The binder covers a mostly greasy, partly charged patch on the target, the putative gene 51 protein. The patch is centered on one helix that shows methionine, isoleucine, leucine and cysteine side chains, with serine and arginine toward one end. A neighboring helix adds a lysine and an exposed stretch of backbone. The binder is an 80-residue minibinder made of three helices, the first and third of which face the target. All structures and all changes in binding described here were computed, not measured, and whether any of these designs binds in reality is unknown.

Target sequence: MAKINKGYVANFIEENGFPEQGHFEEKKDLQAFYKHLSTEQLEEWVELEGLEVKDTDSDSIYRMRLCMAILYLNFPKKTAGKKKASPYKHISLEELVQMATDNDIEVKHTDSDKILRMRTIMALKEAGKLG

Starting binder sequence: SAEEELARITARQEALVERIMVLVNQVRAAGSMVEKYRIVGRINALFRQVDRVAGDNEGGRNHAEFIKDYVRNNLIDLLQ

Modelled complex:
């Protein structure tokens, strides 16, 4: 695997969006990846995955909590068998694409159904059409 | 309750993280490797306090391990 540096991460996000669960086999690679993301990008990732992170007045602690939520989603604790489901898993890709089309929302083309689903959900949320 | 105890431990650990991250910023600003390693020594002392706050609480121990890995991940590029 290429070295996970700032350029690699920026290109990955541009081409693919956020990594899906299971993309990283080792914690260290995920940690190397997300340390290059802004707090705003980490918030977007956490929200897309349907995770909850408590607010705080400390930017440092808030960022750490976002990173922790992403880490445990991908590498659950030994006793944590329950993952939060995506709030949108009951909506089919076809329905999401139709919603985007009905609202004149452009979504970057891709051959990957999984990436298209992610991009469409993010676009609908930015437009206020998805809760 | 067990949930209340973990919340108290977590809050105390987060207060230590705030102090640790101030020191991480000082490592970033330090002009020599000697100074950087002196500050890392102070960070390691705070790691021991993060562990001590957890005591025998498994959730607190897991959170302590996350904190140390998180901070080390922030430090690795600064110590070159």

In the starting model, helix 1 of the binder lay over the serine end of the patch. Binder Glu14 touched target Ile61 and formed a salt bridge with target Arg65, Val17 packed against target Ile61 and Met64, Glu18 hydrogen-bonded to target Ser58, and Met21 rested on target Ser60. On helix 3, binder Phe66 sat among target Met64, Met68 and Leu71, with His63 against target Met68 and Tyr70 against target Met64 and Cys67. Farther along, binder Asn73 hydrogen-bonded to the backbone of target Gln31, and Asp77 paired with target Lys35. This design was the first reference. Each variant was built on the reference of the moment and compared with it.

### Variant 1: Gly59→Glu

The edit fell near the start of binder helix 3, where Gly59 had no steady contact with the target. The change was predicted to boost binding, and Glu59 was carried into the reference. The new side chain only grazed target Ala80, so direct contact explains little of the gain. A negative charge close to the target's lysine-rich segment after Pro76 may have helped.

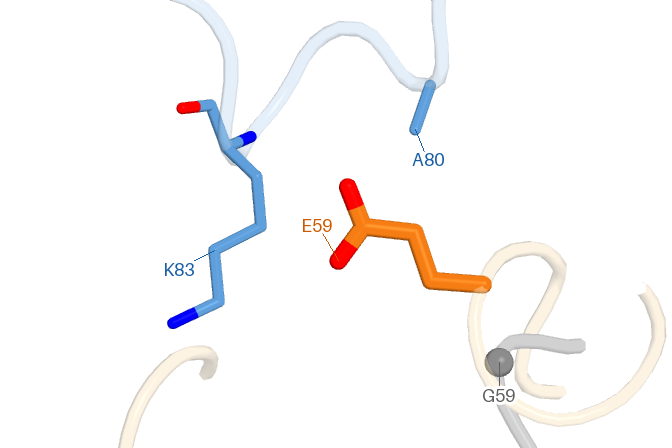
Close-up of Gly59→Glu with target Ala80 and Lys83, showing the old residue in gray, the new one in orange and the target's residues in blue. Each close-up shows one of several predicted models, with close polar atoms joined by dashes; a bond that most other predictions lack is treated as absent in the text.

### Variant 2: Glu3→Ser, Glu18→Arg, Ile76→Leu

Two edits were on binder helix 1 and one on helix 3. Glu3 touched nothing on the target, and Ile76 only brushed target Lys35. Glu18 did more, hydrogen-bonding to target Ser58 and Ser60 and packing on Ile61. The calculation strongly disfavored the combination, and the reference stayed unchanged. The model no longer placed the binder dependably, so there are no new contacts to interpret. Loss of the Glu18 hydrogen bonds is a plausible cause, but the three edits were not separated.

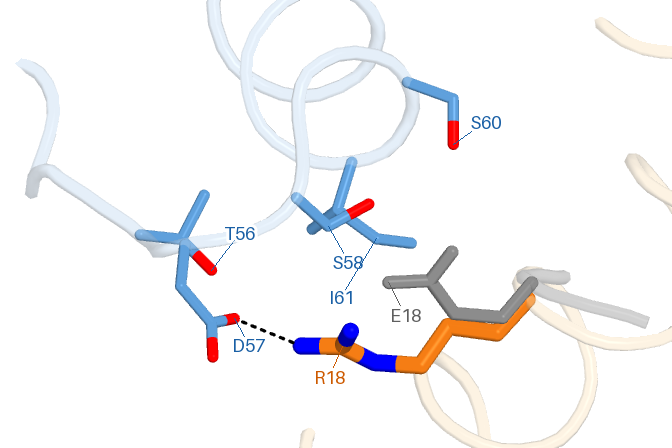
Close-up of Glu18→Arg with target Thr56, Asp57, Ser58, Ser60 and Ile61.

### Variant 3: Ala2→Leu, Glu3→Met, Glu59→Arg

Ala2 and Glu3, at the beginning of binder helix 1, made no steady contact with the target. Glu59, on helix 3, lightly touched target Ala80. Binding was predicted to diminish greatly, and none of the three edits was kept. Leu2, Met3 and Arg59 all lacked steady target contacts. One possible reason is charge: Arg59 put a positive group near target lysines, where Glu59 had offered a negative one. The two new greasy residues may also have contributed.

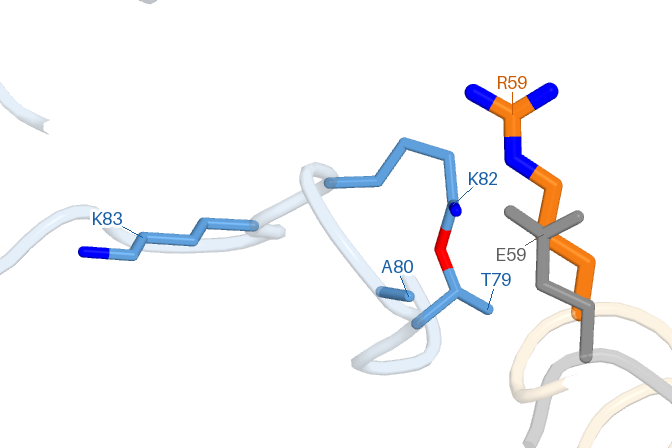
Close-up of Glu59→Arg with target Thr79, Ala80, Lys82 and Lys83.

### Variant 4: Val34→Ala, Asn62→Arg, His63→Arg

Val34, on binder helix 2, was away from the target. On helix 3, Asn62 just reached target Tyr72, while His63 packed against target Met68. This combination was favored by the calculation and became the new reference, with all three edits retained. Arg62 now packed on target Tyr72 and Lys77 and hydrogen-bonded to the backbone of Phe75. Arg63 kept the contact with target Met68. Elsewhere, binder Glu59 gained a salt bridge with target Lys77, and Phe66 added contact with target Cys67. The longer, polar Arg62 side chain probably accounts for part of the gain, though the shares of the three edits are unknown.

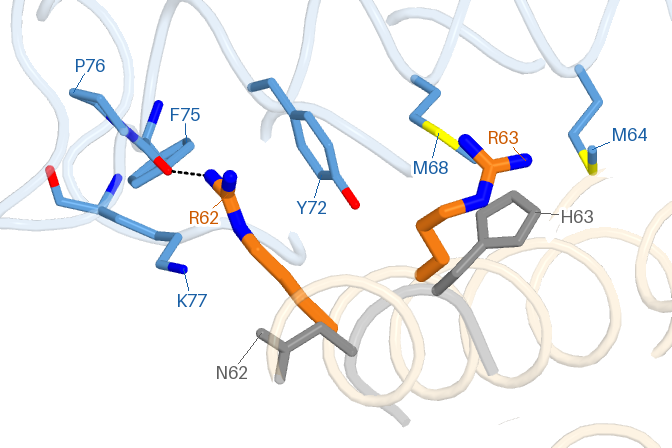
Close-up of Asn62→Arg and His63→Arg with target Met64, Met68, Tyr72, Phe75, Pro76 and Lys77.

### Variant 5: Glu18→Gln, Arg62→Glu, Asp77→Glu

All three residues were in contact with the target. Glu18 hydrogen-bonded to Ser58 and packed on Ile61, Arg62 held Tyr72, Lys77 and the backbone of Phe75, and Asp77 paired with Lys35. Together the edits were predicted to diminish binding, so the reference stood. Gln18 packed on target Ser58 and Ile61 but lost the hydrogen bond. Glu62 packed on target Lys77 and hydrogen-bonded to the backbone of Lys78, giving up Tyr72. Glu77 preserved the salt bridge with target Lys35. Binder Ile67 also lost its packing on target Met64, and Asn73 its hydrogen bond to the backbone of Gln31. The result fits a looser interface overall, with no single edit identifiable as the cause.

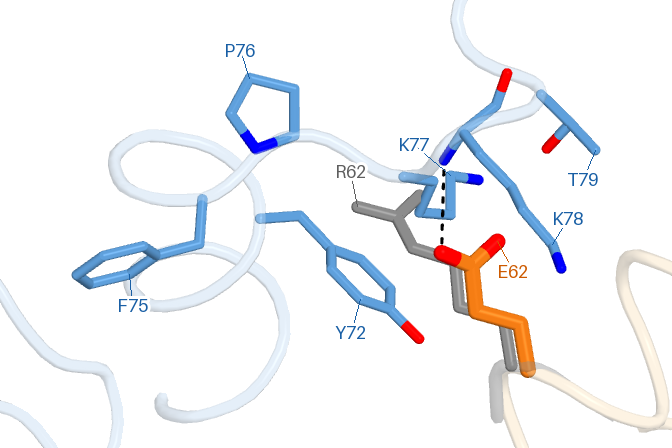
Close-up of Arg62→Glu with target Tyr72, Phe75, Pro76, Lys77, Lys78 and Thr79.

### Variant 6: Phe66→Leu

This single edit was at the middle of the helix 3 contact surface, where Phe66 packed against target Met64, Cys67, Met68 and Leu71. The calculation disfavored it by a large margin, and Phe66 remained in the reference. The binder no longer settled into a dependable position on the target. Leucine is also greasy, but it is smaller and lacks the aromatic ring, so it probably filled this methionine-rich site less well.

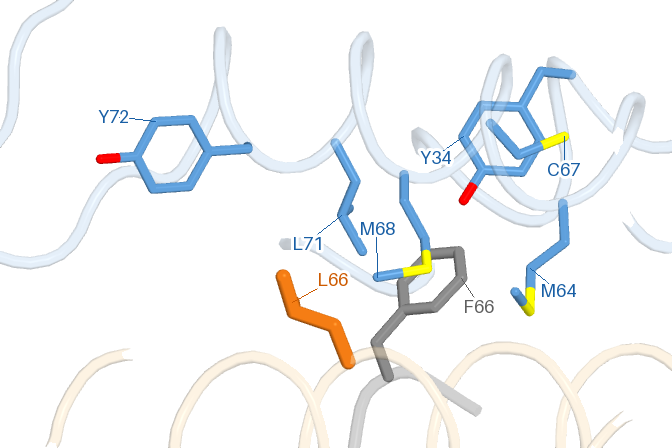
Close-up of Phe66→Leu with target Tyr34, Met64, Cys67, Met68, Leu71 and Tyr72.

### Variant 7: Glu18→Leu, Arg62→Glu, Phe66→Tyr

The edits affected the Glu18 hydrogen bond to target Ser58, the Arg62 contacts with target Tyr72, Lys77 and the Phe75 backbone, and the Phe66 packing among target Met64, Cys67, Met68 and Leu71. A large loss of binding was predicted, and the reference was kept. The whole binder shifted in the model. Tyr66 now lay against target Lys27, Leu71, Tyr72 and Lys77, no longer touching the methionines. Leu18 kept only target Ile61, while Glu62 packed on Lys77 and hydrogen-bonded to Thr79 and to the backbone of Lys78. Binder Glu58 gained contact with target Thr79, and Ile67 lost target Met64. Tyrosine's added polar hydroxyl may suit the greasy site poorly, but the other edits could also have driven the shift.

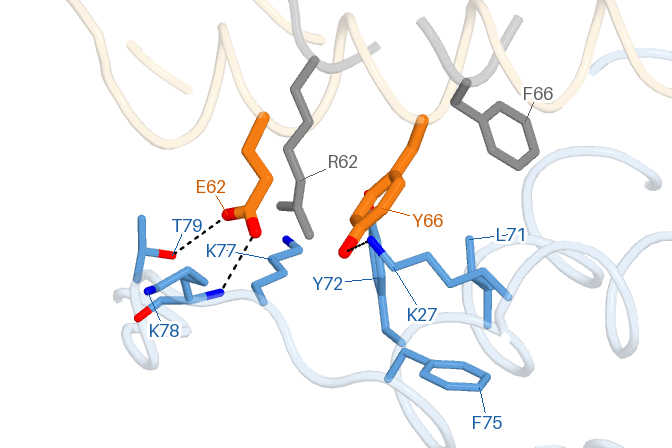
Close-up of Phe66→Tyr and Arg62→Glu with target Lys27, Leu71, Tyr72, Phe75, Lys77, Lys78 and Thr79.

### Variant 8: Glu14→Trp, Arg62→Trp, Arg63→Trp

Three charged residues were replaced by large aromatic ones. Glu14 had packed on target Ile61 and paired with Arg65, Arg62 had engaged target Tyr72, Lys77 and the Phe75 backbone, and Arg63 had rested on Met68. The set was strongly disfavored by the calculation and was not carried forward. No trustworthy placement on the target emerged. The edits removed the Glu14 charge that had paired with target Arg65 and added a great deal of bulk, either of which could be responsible.

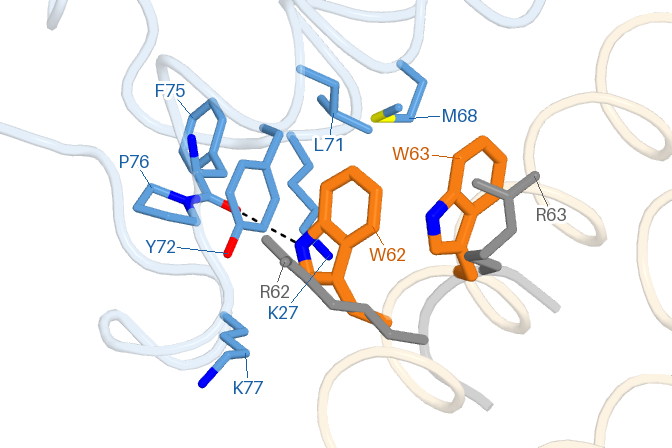
Close-up of Arg62→Trp and Arg63→Trp with target Lys27, Met68, Leu71, Tyr72, Phe75, Pro76 and Lys77.

### Variant 9: Arg62→Gly

Here Arg62 was changed alone. It had packed on target Tyr72 and Lys77 and hydrogen-bonded to the backbone of Phe75. Binding was predicted to diminish, and Arg62 stayed in the reference. Gly62 made only slight contact with target Tyr72, and nearby binder Ile67 lost its packing on target Met64. Glycine has no side chain with which to replace the arginine's contacts, which likely explains the loss.

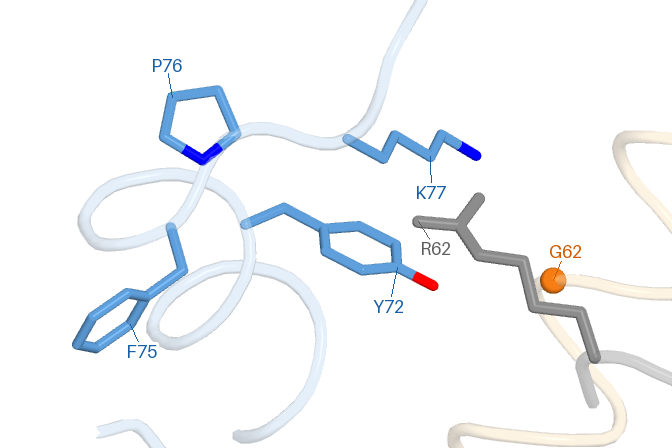
Close-up of Arg62→Gly with target Tyr72, Phe75, Pro76 and Lys77.

### Variant 10: Glu18→Ser, Glu59→Trp, Ile67→Val

Glu18 hydrogen-bonded to target Ser58 and packed on Ile61, Glu59 formed a salt bridge with target Lys77, and Ile67 packed on target Met64. The calculation predicted much weaker binding for the combination, leaving the reference as it was. Ser18 scarcely met target Ile61, and Val67 scarcely met Met64. Trp59 packed on target Lys77, while neighboring binder Glu58 took up a salt bridge with that lysine. Shorter side chains at positions 18 and 67 probably weakened contact, although the effect of Trp59 cannot be separated.

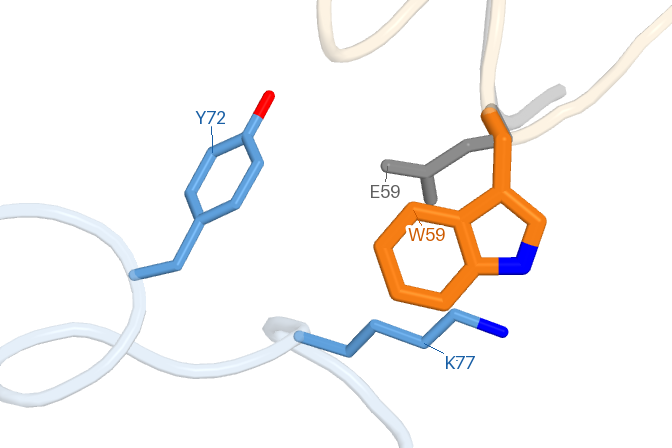
Close-up of Glu59→Trp with target Tyr72 and Lys77.

### Variant 11: Glu14→Val, Arg62→Phe, Phe66→Ser

These edits replaced the Glu14 salt bridge with target Arg65, the Arg62 contacts around target Tyr72, Phe75 and Lys77, and the Phe66 packing on target Met64, Cys67, Met68 and Leu71. Predicted binding fell sharply, and no edit was retained. The model gave no reliable position for the binder. Serine is small and polar, a poor substitute for phenylalanine at a greasy site, but the other two edits may have added to the loss.

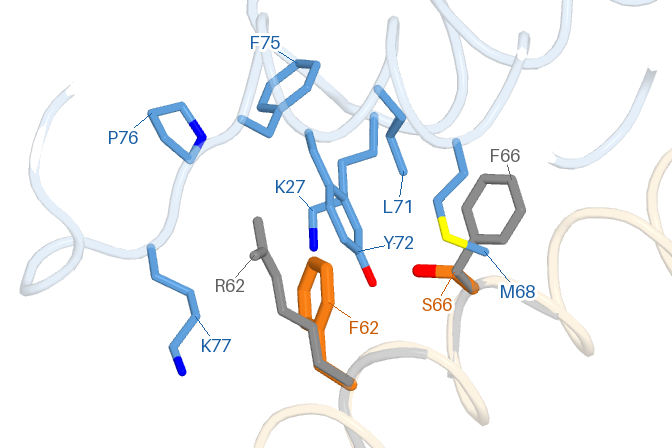
Close-up of Phe66→Ser and Arg62→Phe, laid onto the earlier design's pose, with target Lys27, Met68, Leu71, Tyr72, Phe75, Pro76 and Lys77.

### Variant 12: Tyr70→Phe

Tyr70, on binder helix 3, packed against target Met64 and Cys67. This lone edit removed only its hydroxyl group. It was disfavored by the calculation, so tyrosine was kept. Phe70 still packed on both target residues, and binder Glu14 even gained contact with Met64, while Ile67 lost its own. The hydroxyl seems to matter, but the contacts do not show how.

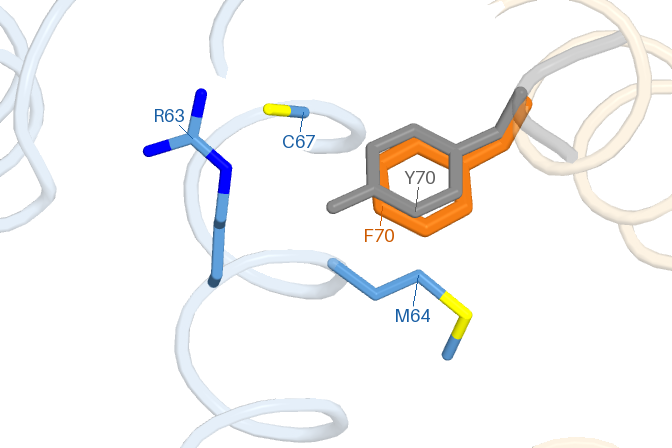
Close-up of Tyr70→Phe with target Arg63, Met64 and Cys67.

### Variant 13: Arg72→Lys

Arg72 was on binder helix 3 but had no steady contact with the target. The edit exchanged one positively charged side chain for another. Predicted binding was essentially unchanged, and the reference kept Arg72. Lys72 also had no steady target contact. The result is consistent with a position off the interface where the charge was preserved.

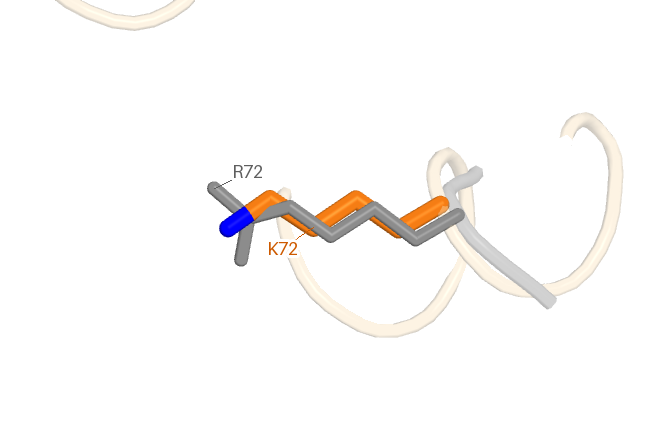
Close-up of Arg72→Lys, with no target residue close enough to be drawn.

### Variant 14: Glu18→Ala, Asp69→Met, Tyr70→Phe

Glu18 hydrogen-bonded to target Ser58 and packed on Ile61, Asp69 lightly touched target Gln31, and Tyr70 packed on target Met64 and Cys67. Binding was predicted to diminish severely, and the three edits were dropped. No firm placement on the target remained. Alanine cannot make the side-chain hydrogen bond of Glu18, a likely contributor. Phe70 had cost binding by itself, but the share due to Met69 is unknown.

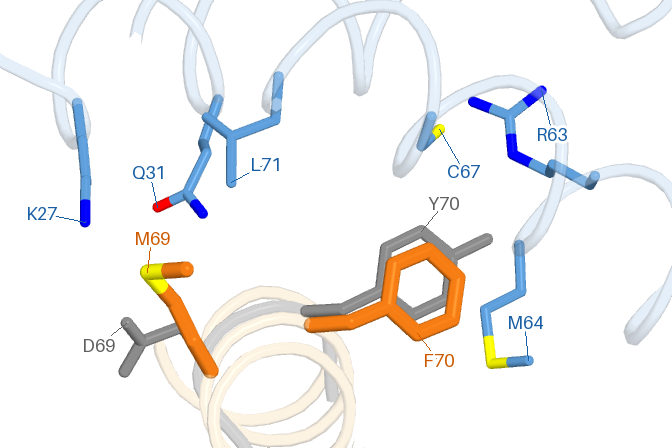
Close-up of Tyr70→Phe and Asp69→Met with target Lys27, Gln31, Arg63, Met64, Cys67 and Leu71.

### Variant 15: Glu59→Pro

Glu59, by now in a salt bridge with target Lys77, was edited alone. The calculation disfavored the change, and Glu59 stayed. Pro59 had no steady target contact. Binder Glu58 formed a salt bridge with target Lys77 instead, yet Ile67 lost its packing on Met64. Replacing the partner of Lys77 was evidently not enough in the model. Proline often disturbs helices, which may be why.

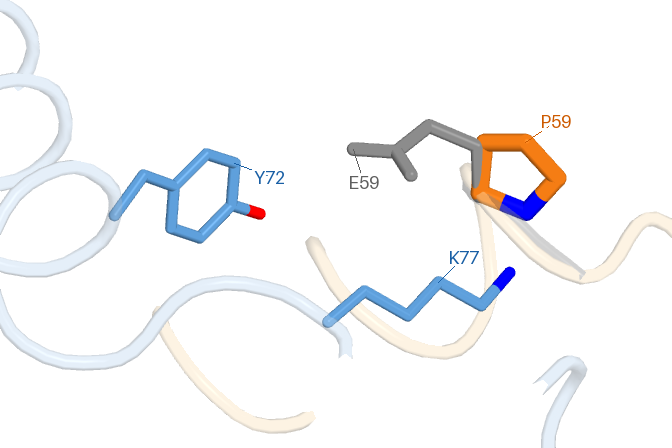
Close-up of Glu59→Pro with target Tyr72 and Lys77.

### Variant 16: Phe47→Leu, Arg52→Ala, Val53→Ala

All three edits were on binder helix 2, and none of the original residues had steady contact with the target. The combination was predicted to boost binding and became the new reference with all three edits. Leu47, Ala52 and Ala53 made no steady target contacts either. The contacts therefore do not explain the gain, and it cannot be assigned to one edit.

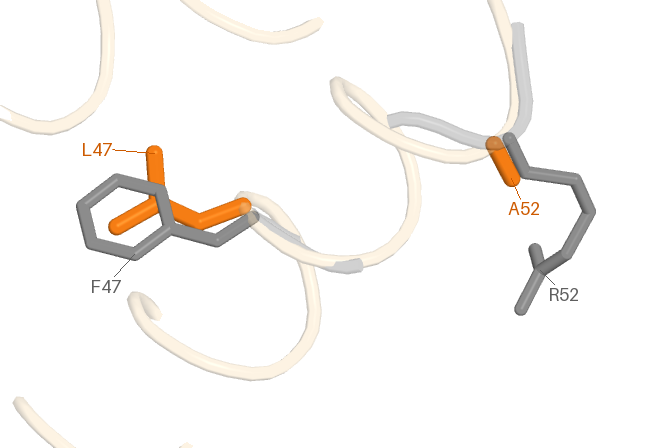
Close-up of Phe47→Leu and Arg52→Ala, with no target residue close enough to be drawn.

### Variant 17: Glu14→Asp, Glu18→Asp, Ala29→Arg

On binder helix 1, Glu14 packed on target Ile61 and paired with Arg65, and Glu18 hydrogen-bonded to target Ser58 and Ser60. Ala29 was away from the target. Together the edits were predicted to diminish binding, and the reference was unchanged. Asp14 retained both of its contacts. Asp18 kept the hydrogen bond to target Ser58 and packed on Ile61, but lost the one to Ser60. Arg29 made no steady contact, while binder Arg63 came close to the like-charged target Arg65. The shorter acidic side chains may have reached less well, though that was not isolated.

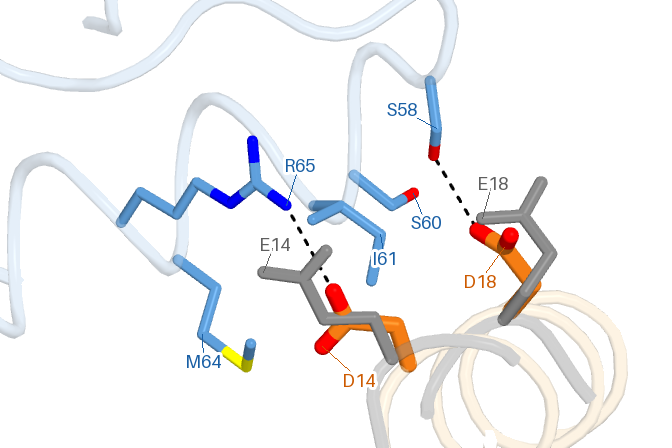
Close-up of Glu14→Asp and Glu18→Asp with target Ser58, Ser60, Ile61, Met64 and Arg65.

### Variant 18: Glu59→Ala, Arg63→Val, Asp77→Glu

These edits were spread along binder helix 3. Glu59 paired with target Lys77, Arg63 packed on Met68, and Asp77 paired with Lys35. The calculation predicted a large loss, and the reference again stood. Ala59 had no steady contact with the target. Val63 still packed on target Met68, with its backbone hydrogen-bonding to Tyr72, and Glu77 kept the salt bridge with Lys35. The missing charge pair at Lys77 is the clearest loss, but it may not account for the full drop.

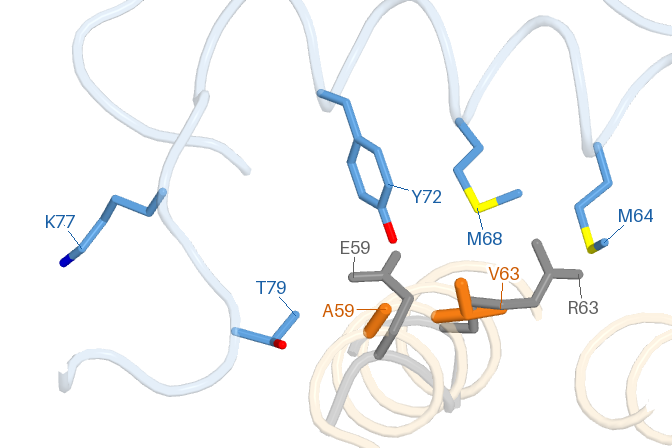
Close-up of Arg63→Val and Glu59→Ala with target Met64, Met68, Tyr72, Lys77 and Thr79.

### Variant 19: Thr10→Ile, Asp56→Glu, Arg62→Gly

Thr10, on binder helix 1, and Asp56, in a loop, had no steady contact with the target. Arg62 packed on target Tyr72 and Lys77 and hydrogen-bonded to the backbone of Phe75. The set was predicted to diminish binding and was not adopted. Ile10 and Glu56 remained without steady contacts, Gly62 only skimmed target Tyr72 and Lys77, and binder Glu59 lost its salt bridge with Lys77. The missing Arg62 side chain is the likeliest reason, in line with the result of that edit alone.

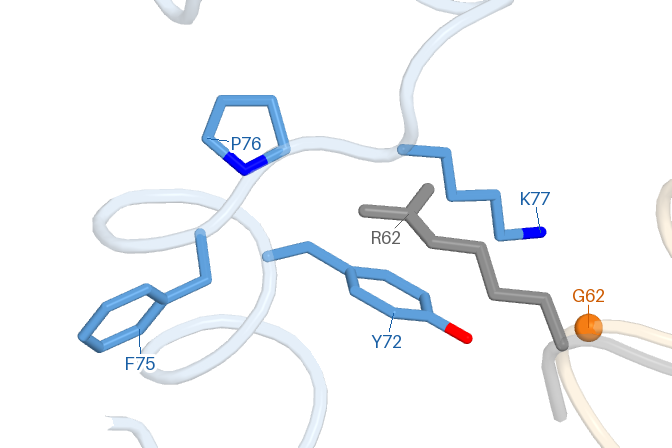
Close-up of Arg62→Gly with target Tyr72, Phe75, Pro76 and Lys77.

### The best design

The overall best was the reference established by Variant 16. It differed from the starting design by Gly59→Glu, Val34→Ala, Asn62→Arg, His63→Arg, Phe47→Leu, Arg52→Ala and Val53→Ala, and was predicted to bind far better than that design.

Final binder sequence: SAEEELARITARQEALVERIMVLVNQVRAAGSMAEKYRIVGRINALLRQVDAAAGDNEEGRRRAEFIKDYVRNNLIDLLQ

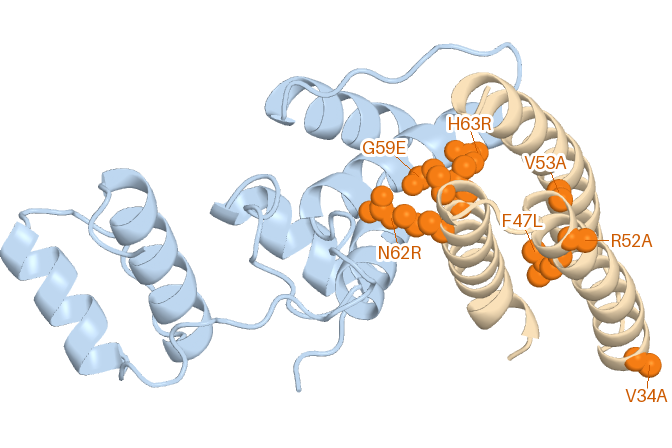
The whole final complex, with the target in pale blue, the binder in pale orange and the side chains that differ from the start as orange spheres.

### What this target wants from a binder

The predictions favor a large, purely greasy aromatic side chain at the center of helix 3. Phe66 filled the site formed by target Met64, Cys67, Met68 and Leu71, and leucine alone cost a great deal. Tyrosine and serine also appeared in poor variants, but alongside other edits. At position 70 the preference was for tyrosine over phenylalanine, for reasons the contacts left open.

Around that center, the predictions favor charged and polar side chains matched to the target's rim. Position 62 called for a long side chain that can lie on target Tyr72 and Lys77 and hydrogen-bond to the backbone of Phe75. Arginine did this, and glycine alone was worse. Glutamate, tryptophan and phenylalanine fared poorly there too, though always in combinations. Position 59 favored glutamate, near the lysines, over both glycine and proline in single edits. Arginine, tryptophan and alanine there were tested only with other changes. At position 63, arginine arrived within a favorable set, so its own value remains uncertain.

On helix 1, the models support keeping Glu14 opposite target Arg65 and Glu18 beside target Ser58 and Ser60. Every variant that altered either was disfavored, but none altered one alone. Asp77 paired with target Lys35. Glutamate kept that pairing, yet appeared only in disfavored combinations.

What the predictions advise against is shrinking Phe66, stripping the side chain from position 62, or placing proline at position 59. Adding bulk or grease in place of the charged rim residues also looks risky, although those tests were mixed. Finally, positions away from the target are not automatically neutral: Arg72→Lys changed little, whereas the helix 2 edits together brought an improvement that contacts could not explain.